How do you hold on to a protein surface where greasy side chains lie right beside polar groups? Covering the greasy parts is favorable, but any polar group buried with them loses its water and needs a new partner. That is the problem posed by our target, a transglutaminase-like domain-containing protein from Eubacteriales.

Here is the target sequence: MKLDEAINLCRGTGLSGWEMVGYVNRLVNENMEYSVDIPFTMHRKAFQIGKGYCVQQAFCVRDILKTLGYRVQLVYCRKAIFKDTGTTSGHTWCRVSIDKKEQNVCSCHSDNYPGKVNFIPVSKVRKYAGPIVIGGYLGSIPVCFKRMVAGSR

And here is the starting minibinder, 64 residues long: MTEDEKKIETIRKTAKEMFKLQKKGFLGSKQDFFHFLDGILNAASLEEIEKLLEEVKAIVKAVQ

Predicted structure:
Amino acid sequence: MKLDEAINLCRGTGLSGWEMVGYVNRLVNENMEYSVDIPFTMHRKAFQIGKGYCVQQAFCVRDILKTLGYRVQLVYCRKAIFKDTGTTSGHTWCRVSIDKKEQNVCSCHSDNYPGKVNFIPVSKVRKYAGPIVIGGYLGSIPVCFKRMVAGSR
Amino acid sequence: MTEDEKKIETIRKTAKEMFKLQKKGFLGSKQDFFHFLDGILNAASLEEIEKLLEEVKAIVKAVQ
């Protein structure tokens, strides 16, 4: 299924509000097998292939909901503990806001729904924002390398 | 080439440069910087990704 076809399917439901957000989250979960096999694949293509990991799925949820008129923020952290496995990894997901209520939304696990996720962030949660995202990641490099990068620009 | 194809090519070049840093003990795990690069691929413009590549190349040169 193409992402634009998924958007049209969502419009056809007549749902609104948190019911629509829940529907979109489930649609992405059901259309995409969780997989790290196709890194560096744009989320629209990953959706059409039918698989992807947290980044690819979160961008699909964001794009569908934004096209439907919802306020959505992509967020990430470098370390989250997954409740069902106890494993840790970086993770990317959405925060959706309706009428001053904000909820975490993640399609990567079938038990998730708006306001319920299968992980606990244990590092700072950051917003995806162009140059700030780049600066934030590079800022994890030792101070001496940051100084060398700044000097070489 | 399409803009998306150019972005992916540039991200792959950036990943190759970041592997050089990882081999020298920087950047942590492959999973961490792939997660970062996939975020950039989907969020950033081609110009921003090209700027990232130049920054990473400068770091690689500085540690050689």
């Amino acid at each position: 299924m193409k992402l634009d076809e998924a958007i049209n399917l969502c419009r056809g439901t007549g749902l609104s509000g948190w019911e629509m957000v829940g529907y979109v989250n489930r649609l992405v979960n059901e259309n995409m097998e969780y997989s790290v096999d196709i890194p560096f694949t744009m989320h629209r293509k990953a959706f059409q292939i039918g698989k992807g990991y947290c980044v690819q799925q979160a961008f699909c949820v964001r794009d569908i909901l934004k096209t439907l008129g919802y306020r959505v923020q992509l967020v990430y952290c470098r370390k989250a503990i997954f409740k069902d496995t106890g494993t840790t990894s970086g993770h990317t997901w959405c925060r959706v806001s309706i009428d001053k209520k904000e909820q975490n939304v993640c399609s990567c696990h079938s038990d998730n729904y708006p306001g319920k996720v299968n992980f606990i962030p244990v590092s700072k949660v950051r917003k995806y924002a162009g140059p700030i995202v780049i600066g934030g990641y590079l800022g994890s490099i030792p101070v001496c390398f940051k100084r060398m990068v700044a000097g070489s620009r | 080439m399409t803009e998306d194809e150019k972005k992916i090519e540039t991200i792959r070049k950036t990943a190759k440069e970041m592997f050089k840093l990882q081999k020298k003990g920087f950047l942590g795990s492959k999973q961490d910087f792939f997660h970062f690069l996939d975020g950039i691929l989907n969020a950033a413009s081609l110009e921003e990704i090209e700027k990232l590549l130049e920054e990473v190349k400068a770091i690689v040169k500085a540690v050689q």

Binding has not been measured; all the structures and outcomes are computed predictions.

The binder has three helices. Helix 1 lies against the target's F40 and M42, helix 2 runs across the site from F40 to V133, and helix 3 meets I134 and L138. Each variant changes the binder, starting from the best design so far, and is compared with that design.

## Variant 1

We begin with K7S + L52R, which underperforms badly in silico. K7, on binder helix 1, only grazes the target's M42, while L52, on helix 3, rests against the target's I134. After the substitutions, the binder cannot be placed reliably. A charge beside isoleucine is a plausible cause, but the two changes are not tested separately.

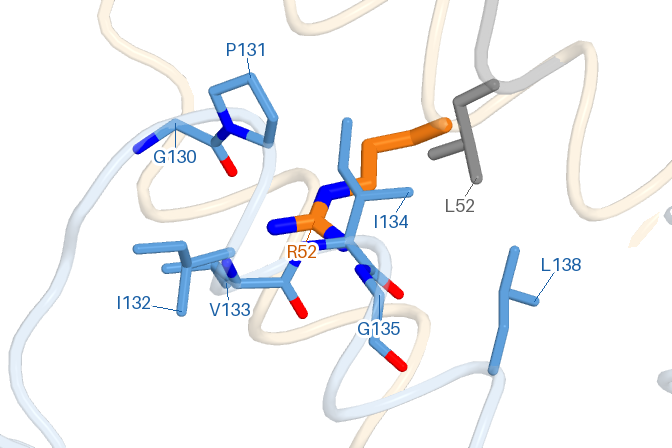
L52R, overlaid on the earlier pose, with the old side chain gray, the new one orange, and target residues including P131, I134 and L138 blue. Each close-up shows one of several predicted models, with close polar atoms joined by dashes; a bond that most other predictions lack is treated as absent in the text.

## Variant 2

With L27F, predicted affinity falls sharply. The leucine sits in the loop after binder helix 1 and nestles against the target's Y137 and I141; with phenylalanine, no dependable complex emerges. Both residues are hydrophobic, so size or shape is probably the trouble.

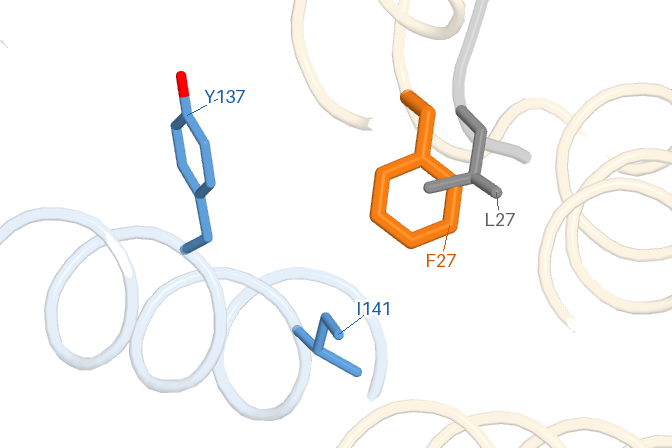
L27F beside target residues Y137 and I141.

## Variant 3

I8E is predicted to be very damaging. On helix 1, the isoleucine just brushes the target's F40 and M42. Glutamate lies against the target's T41 and M42, hydrogen-bonds to the M42 backbone and forms a salt bridge with K45. Other contacts come and go, and binder H35 loses its hold on the target's V55 and T92. With so many local gains, the contacts do not readily explain so large a drop.

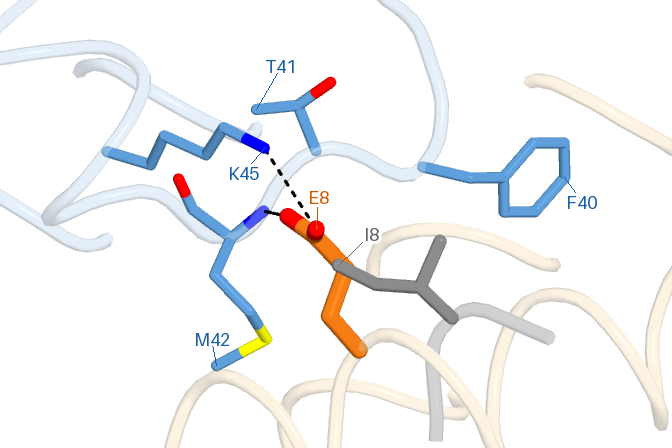
I8E with target residues F40, T41, M42 and K45.

## Variant 4

Next is F33Y + F34H, and the modelled interface deteriorates severely. On binder helix 2, F33 hardly reaches the target's Y137, whereas F34 covers its P39 and F40. The variant has no trustworthy binding position. Both rings become more polar, which may suit these surroundings poorly, though either could be responsible.

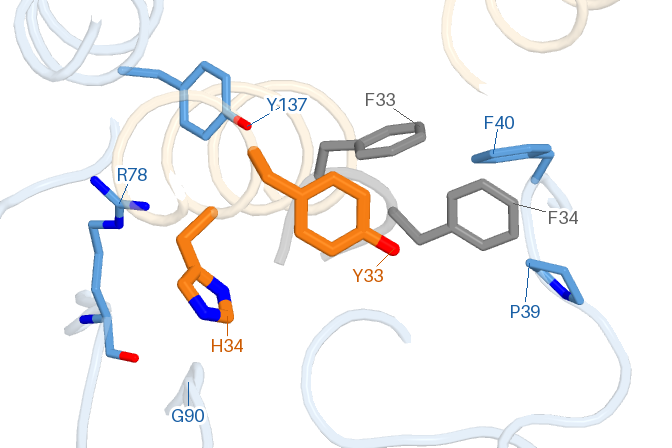
F33Y + F34H, overlaid on the earlier pose, near target residues P39, F40 and Y137.

## Variant 5

F26K + F36I is expected to reduce affinity greatly. The binder's loop residue F26 leans on the target's F145, and F36, on helix 2, on the target's V133 and Y137. Without these rings, the binder's placement becomes uncertain. Lost hydrophobic coverage at one or both positions is a reasonable guess.

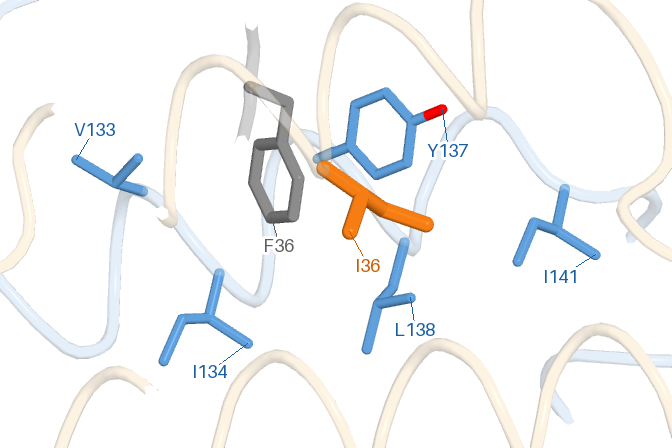
F36I, overlaid on the earlier pose, near target residues V133, I134 and Y137.

## Variant 6

With G39I, predicted affinity rises. Glycine, on helix 2, makes only faint contact with the target's V55, F59 and Y128. Isoleucine reaches all of them, and Y76 as well, which suggests that it fills a vacant hydrophobic hollow. It also suits a helix better than glycine does. We carry G39I forward.

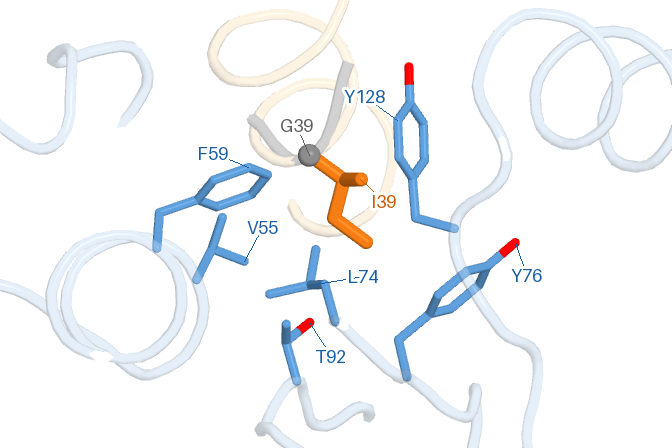
G39I among target residues V55, F59, Y76 and Y128.

## Variant 7

L41V + A43I underperforms by a wide margin in silico. On helix 2, L41 touches the target's F40 and M42, and A43 sits against its F59 and Y128. The variant yields no reliable complex. Valine may be too short, isoleucine too bulky, or the two beta-branched residues awkward for the helix.

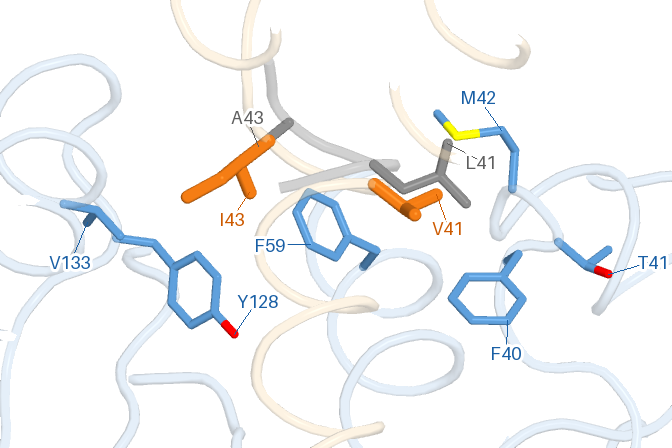
L41V + A43I with target residues F40, M42, F59 and Y128.

## Variant 8

I11K is predicted to be highly damaging. The isoleucine, on helix 1, is among the binder residues surrounding the target's F40, and with lysine there the binder has no well-defined placement. The likely lesson is that this ring needs nonpolar cover at position 11, where a charge would be costly to bury.

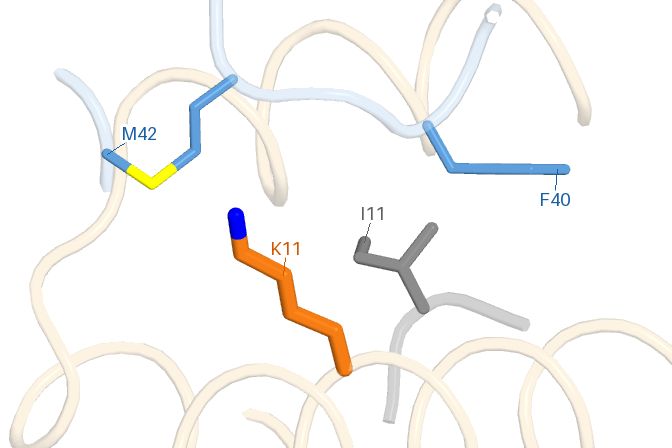
I11K near target residues F40 and M42.

## Variant 9

Now take I8E + F34I, which outperforms the best design so far in silico. Binder E8 again replaces a marginal contact with packing against the target's T41 and M42, a hydrogen bond to the M42 backbone and a salt bridge to K45. Binder I34 touches the target's F40, as phenylalanine does, and binder R12 gains a hydrogen bond to the F40 backbone.

Recall that I8E alone fares very poorly in the starting design. Here both F34I and G39I are present, so its effect seems to depend on context, although we cannot say which companion matters. Both new substitutions are kept.

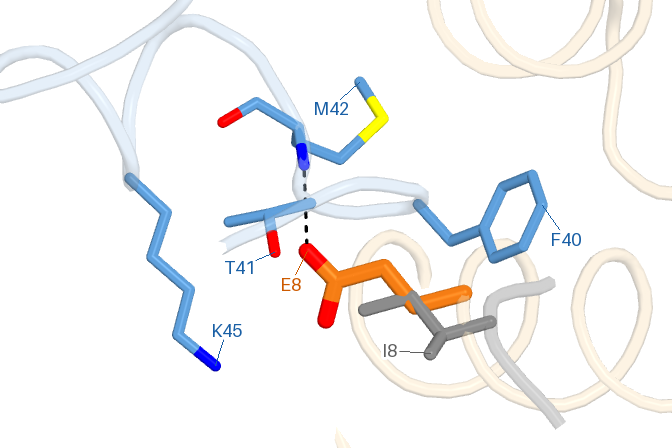
I8E alongside target residues F40, T41, M42 and K45.

## Variant 10

With E8Y + A62V, predicted affinity falls steeply. Binder A62, on helix 3, has no lasting contact with the target, whereas E8 bonds to the target's M42 backbone and K45. The variant cannot be positioned with confidence. Tyrosine cannot form that salt bridge, making it the likelier culprit, but A62V is not cleared.

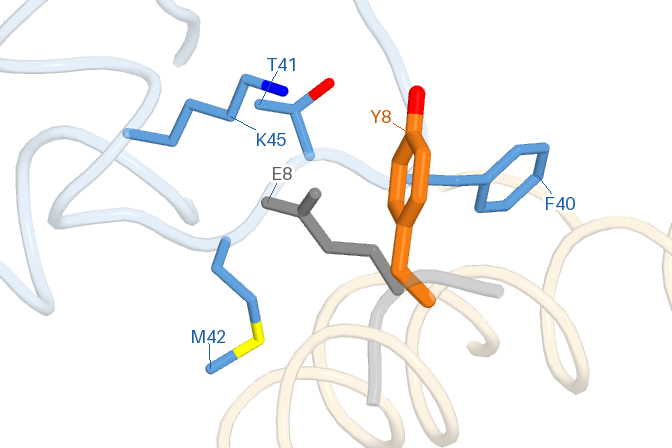
E8Y with target residues F40, T41, M42 and K45.

## Variant 11

D4A + H35Q is predicted to be tolerated, with little overall change. On helix 1, alanine keeps only a trace of the aspartate's contact with the target's M42. On helix 2, glutamine gives up histidine's packing against the target's V55 and H91, but still touches G90, retains the hydrogen bond to T92 and adds one to the H91 backbone. That may be an even trade. Neither substitution is kept.

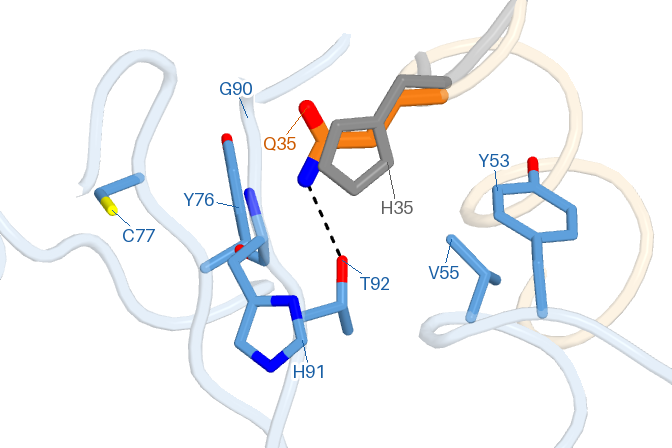
H35Q near target residues V55, G90, H91 and T92.

## Variant 12

With F33I + E55R, the modelled interface improves. Binder position 33 still only skims the target's Y137, and position 55, on helix 3, still lies against its L138, so direct contacts do not explain the gain.

Elsewhere, binder L27 gains packing and a backbone hydrogen bond with the target's Y137, binder F26 trades the target's M148 for I141, and binder L52 leaves the target's L138. The loop may be better seated, but neither substitution can take the credit alone. Both go forward.

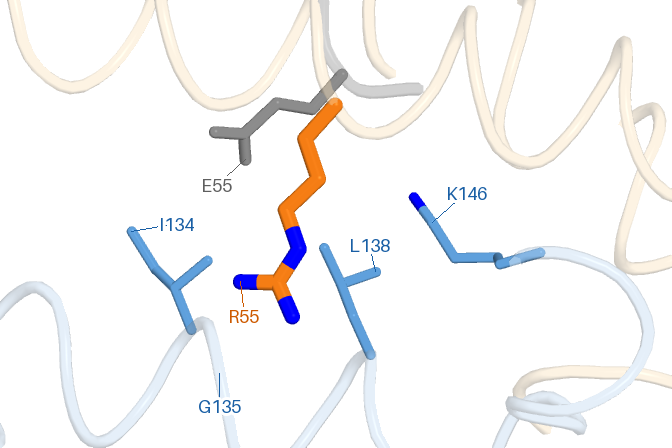
E55R with target residues I134, G135, L138 and K146.

## Variant 13

I59E leaves predicted affinity about level. On helix 3, isoleucine contacts the target's L138 and I141; glutamate instead meets its V143 and forms a salt bridge with R147. The ion pair perhaps offsets the lost hydrophobic contact. We stay with isoleucine.

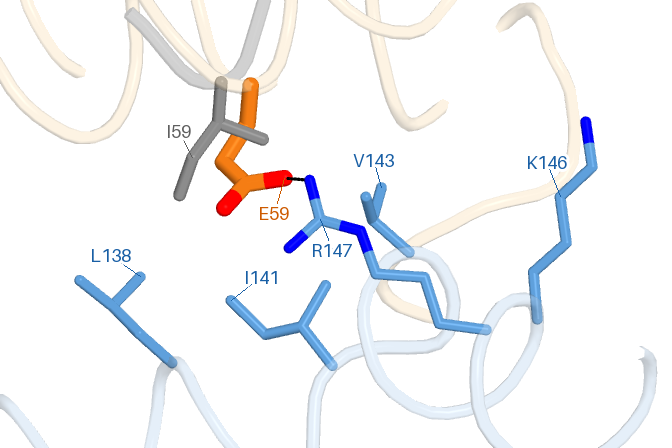
I59E among target residues L138, I141, V143 and R147.

## Variant 14

D38L is expected to reduce affinity substantially. The aspartate, on helix 2, tucks in among the target's P39, F40, Y53 and V55, hydrogen-bonding to the F40 backbone and to Y53. Leucine occupies much the same place, touching the target's P39, Y53, V55 and Q56, but can make neither bond. It probably covers polar groups without giving them a partner.

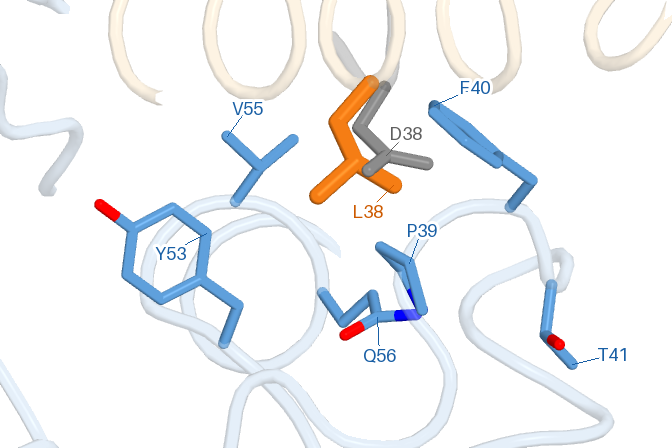
D38L with target residues P39, F40, Y53, V55 and Q56.

## Variant 15

D4F + D38L underperforms heavily in silico. Binder F4 touches the target's M42, as aspartate does, while L38 again lacks the hydrogen bonds to the target's F40 and Y53. Since D38L alone produces a large drop, this tells us little about D4F.

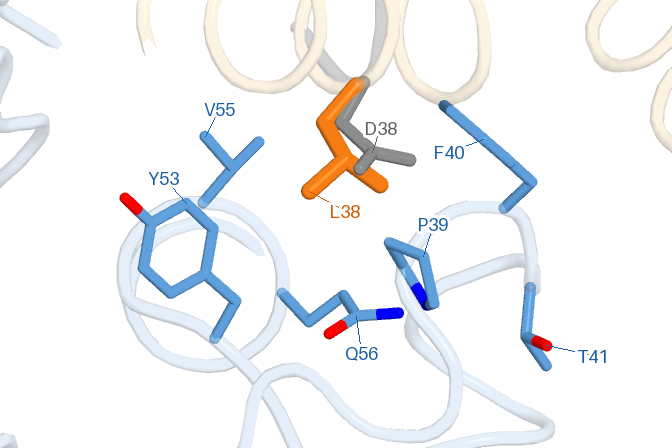
D38L beside target residues P39, F40, Y53 and V55.

## Variant 16

With I11F + R12F, the modelled interface deteriorates markedly. Binder F11 still contacts the target's F40. Binder R12, however, both rests on F40 and hydrogen-bonds to its backbone, and F12 makes no persistent contact. Nearby, binder D4 and E8 also lose contacts with the target's T41 or M42. Helix 1 appears to be disturbed, and either ring could contribute.

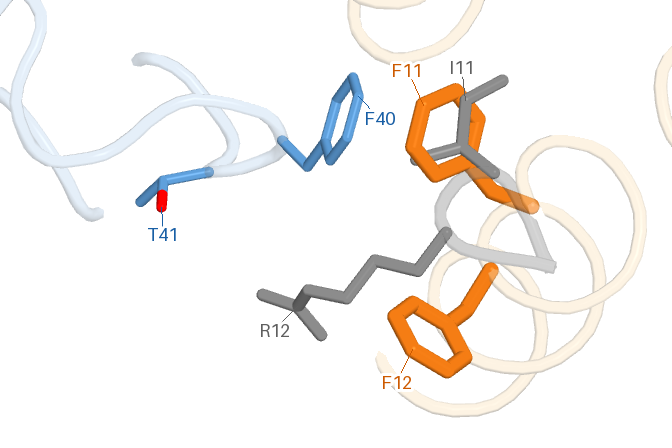
I11F + R12F beside target residues F40 and T41.

## Variant 17

A44G + E48R performs about the same in silico. Binder position 44, in the loop before helix 3, scarcely meets the target's Y128 either way. At position 48, glutamate grazes the target's P131, while arginine lies along P131 and I134. Binder D38 and N42 lose some packing, which may cancel that gain. The pair is not retained.

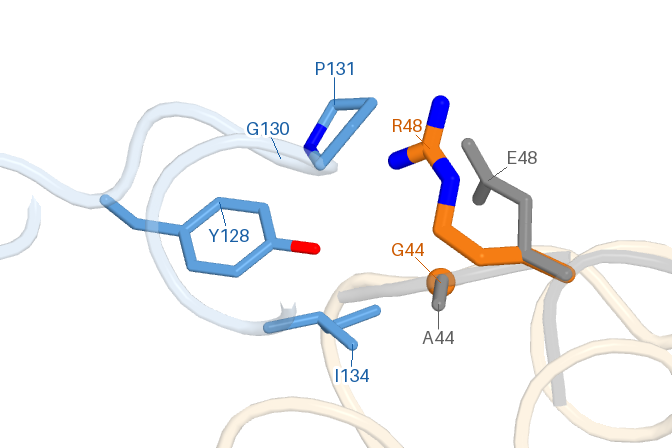
A44G + E48R with target residues Y128, G130, P131 and I134.

## Variant 18

D4E is predicted to be tolerated, with no clear gain or loss. Either acid, near the start of helix 1, touches the target's M42, so the extra methylene seems to matter little. Aspartate stays.

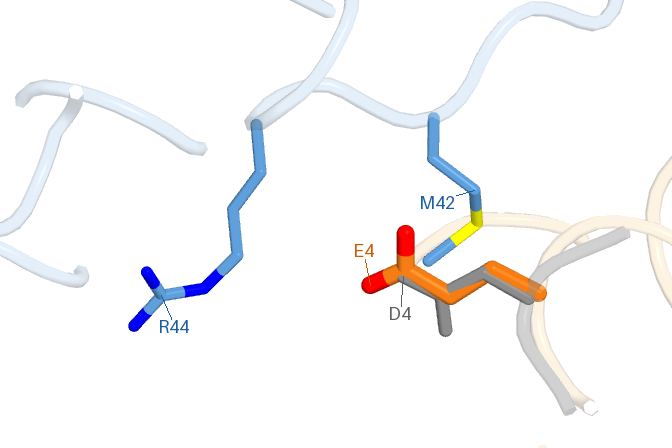
D4E near target residues M42 and R44.

## The resulting design

The best design overall carries I8E + F33I + F34I + G39I + E55R. It far outperforms the starting design in silico, and its interface is predicted with confidence.

Its sequence is: MTEDEKKEETIRKTAKEMFKLQKKGFLGSKQDIIHFLDIILNAASLEEIEKLLERVKAIVKAVQ

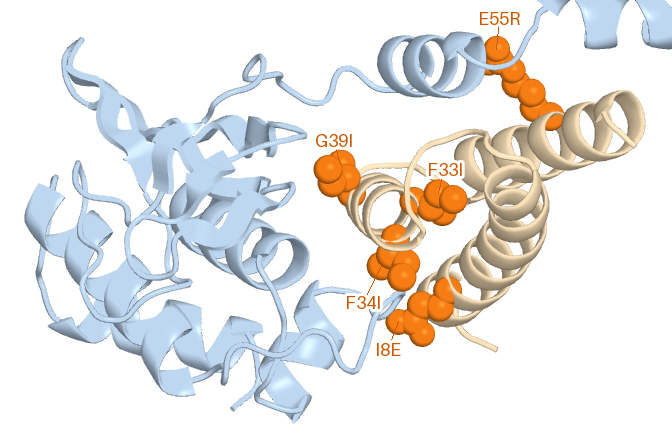
The whole final complex, with the target pale blue, the binder pale orange and the side chains that differ from the start as orange spheres.

So what does this target want from a binder? First, the predictions favor nonpolar cover for the target's F40, supplied by binder I11, A15, I34, L37 and L41. They also favor a hydrophobic side chain such as isoleucine at binder position 39, reaching the target's V55, Y76 and Y128. Binder L27, F36 and I40 extend the greasy surface over the target's I134, Y137 and I141.

Second, they favor well-placed polar partners. The clearest is binder D38, bonded to the target's F40 backbone and Y53. Binder E8, R12 and N42 engage the target's backbone between F40 and H43, with E8 also pairing with the target's K45, though that glutamate is favored only in the company of other substitutions. At binder position 35, histidine or glutamine can bond to the target's T92, and positions 4 and 59 allow some latitude.

Finally, the predictions argue against lysine at binder position 11, a bulky ring at 27, and a hydrophobic replacement for D38. Paired substitutions suggest, less firmly, caution about polar rings at 33 and 34, charges at 26 and 52, aromatics at 8 and 12, and resizing 41 and 43. The favored binder fits the greasy patches closely and gives the polar groups between them a hydrogen-bonding partner.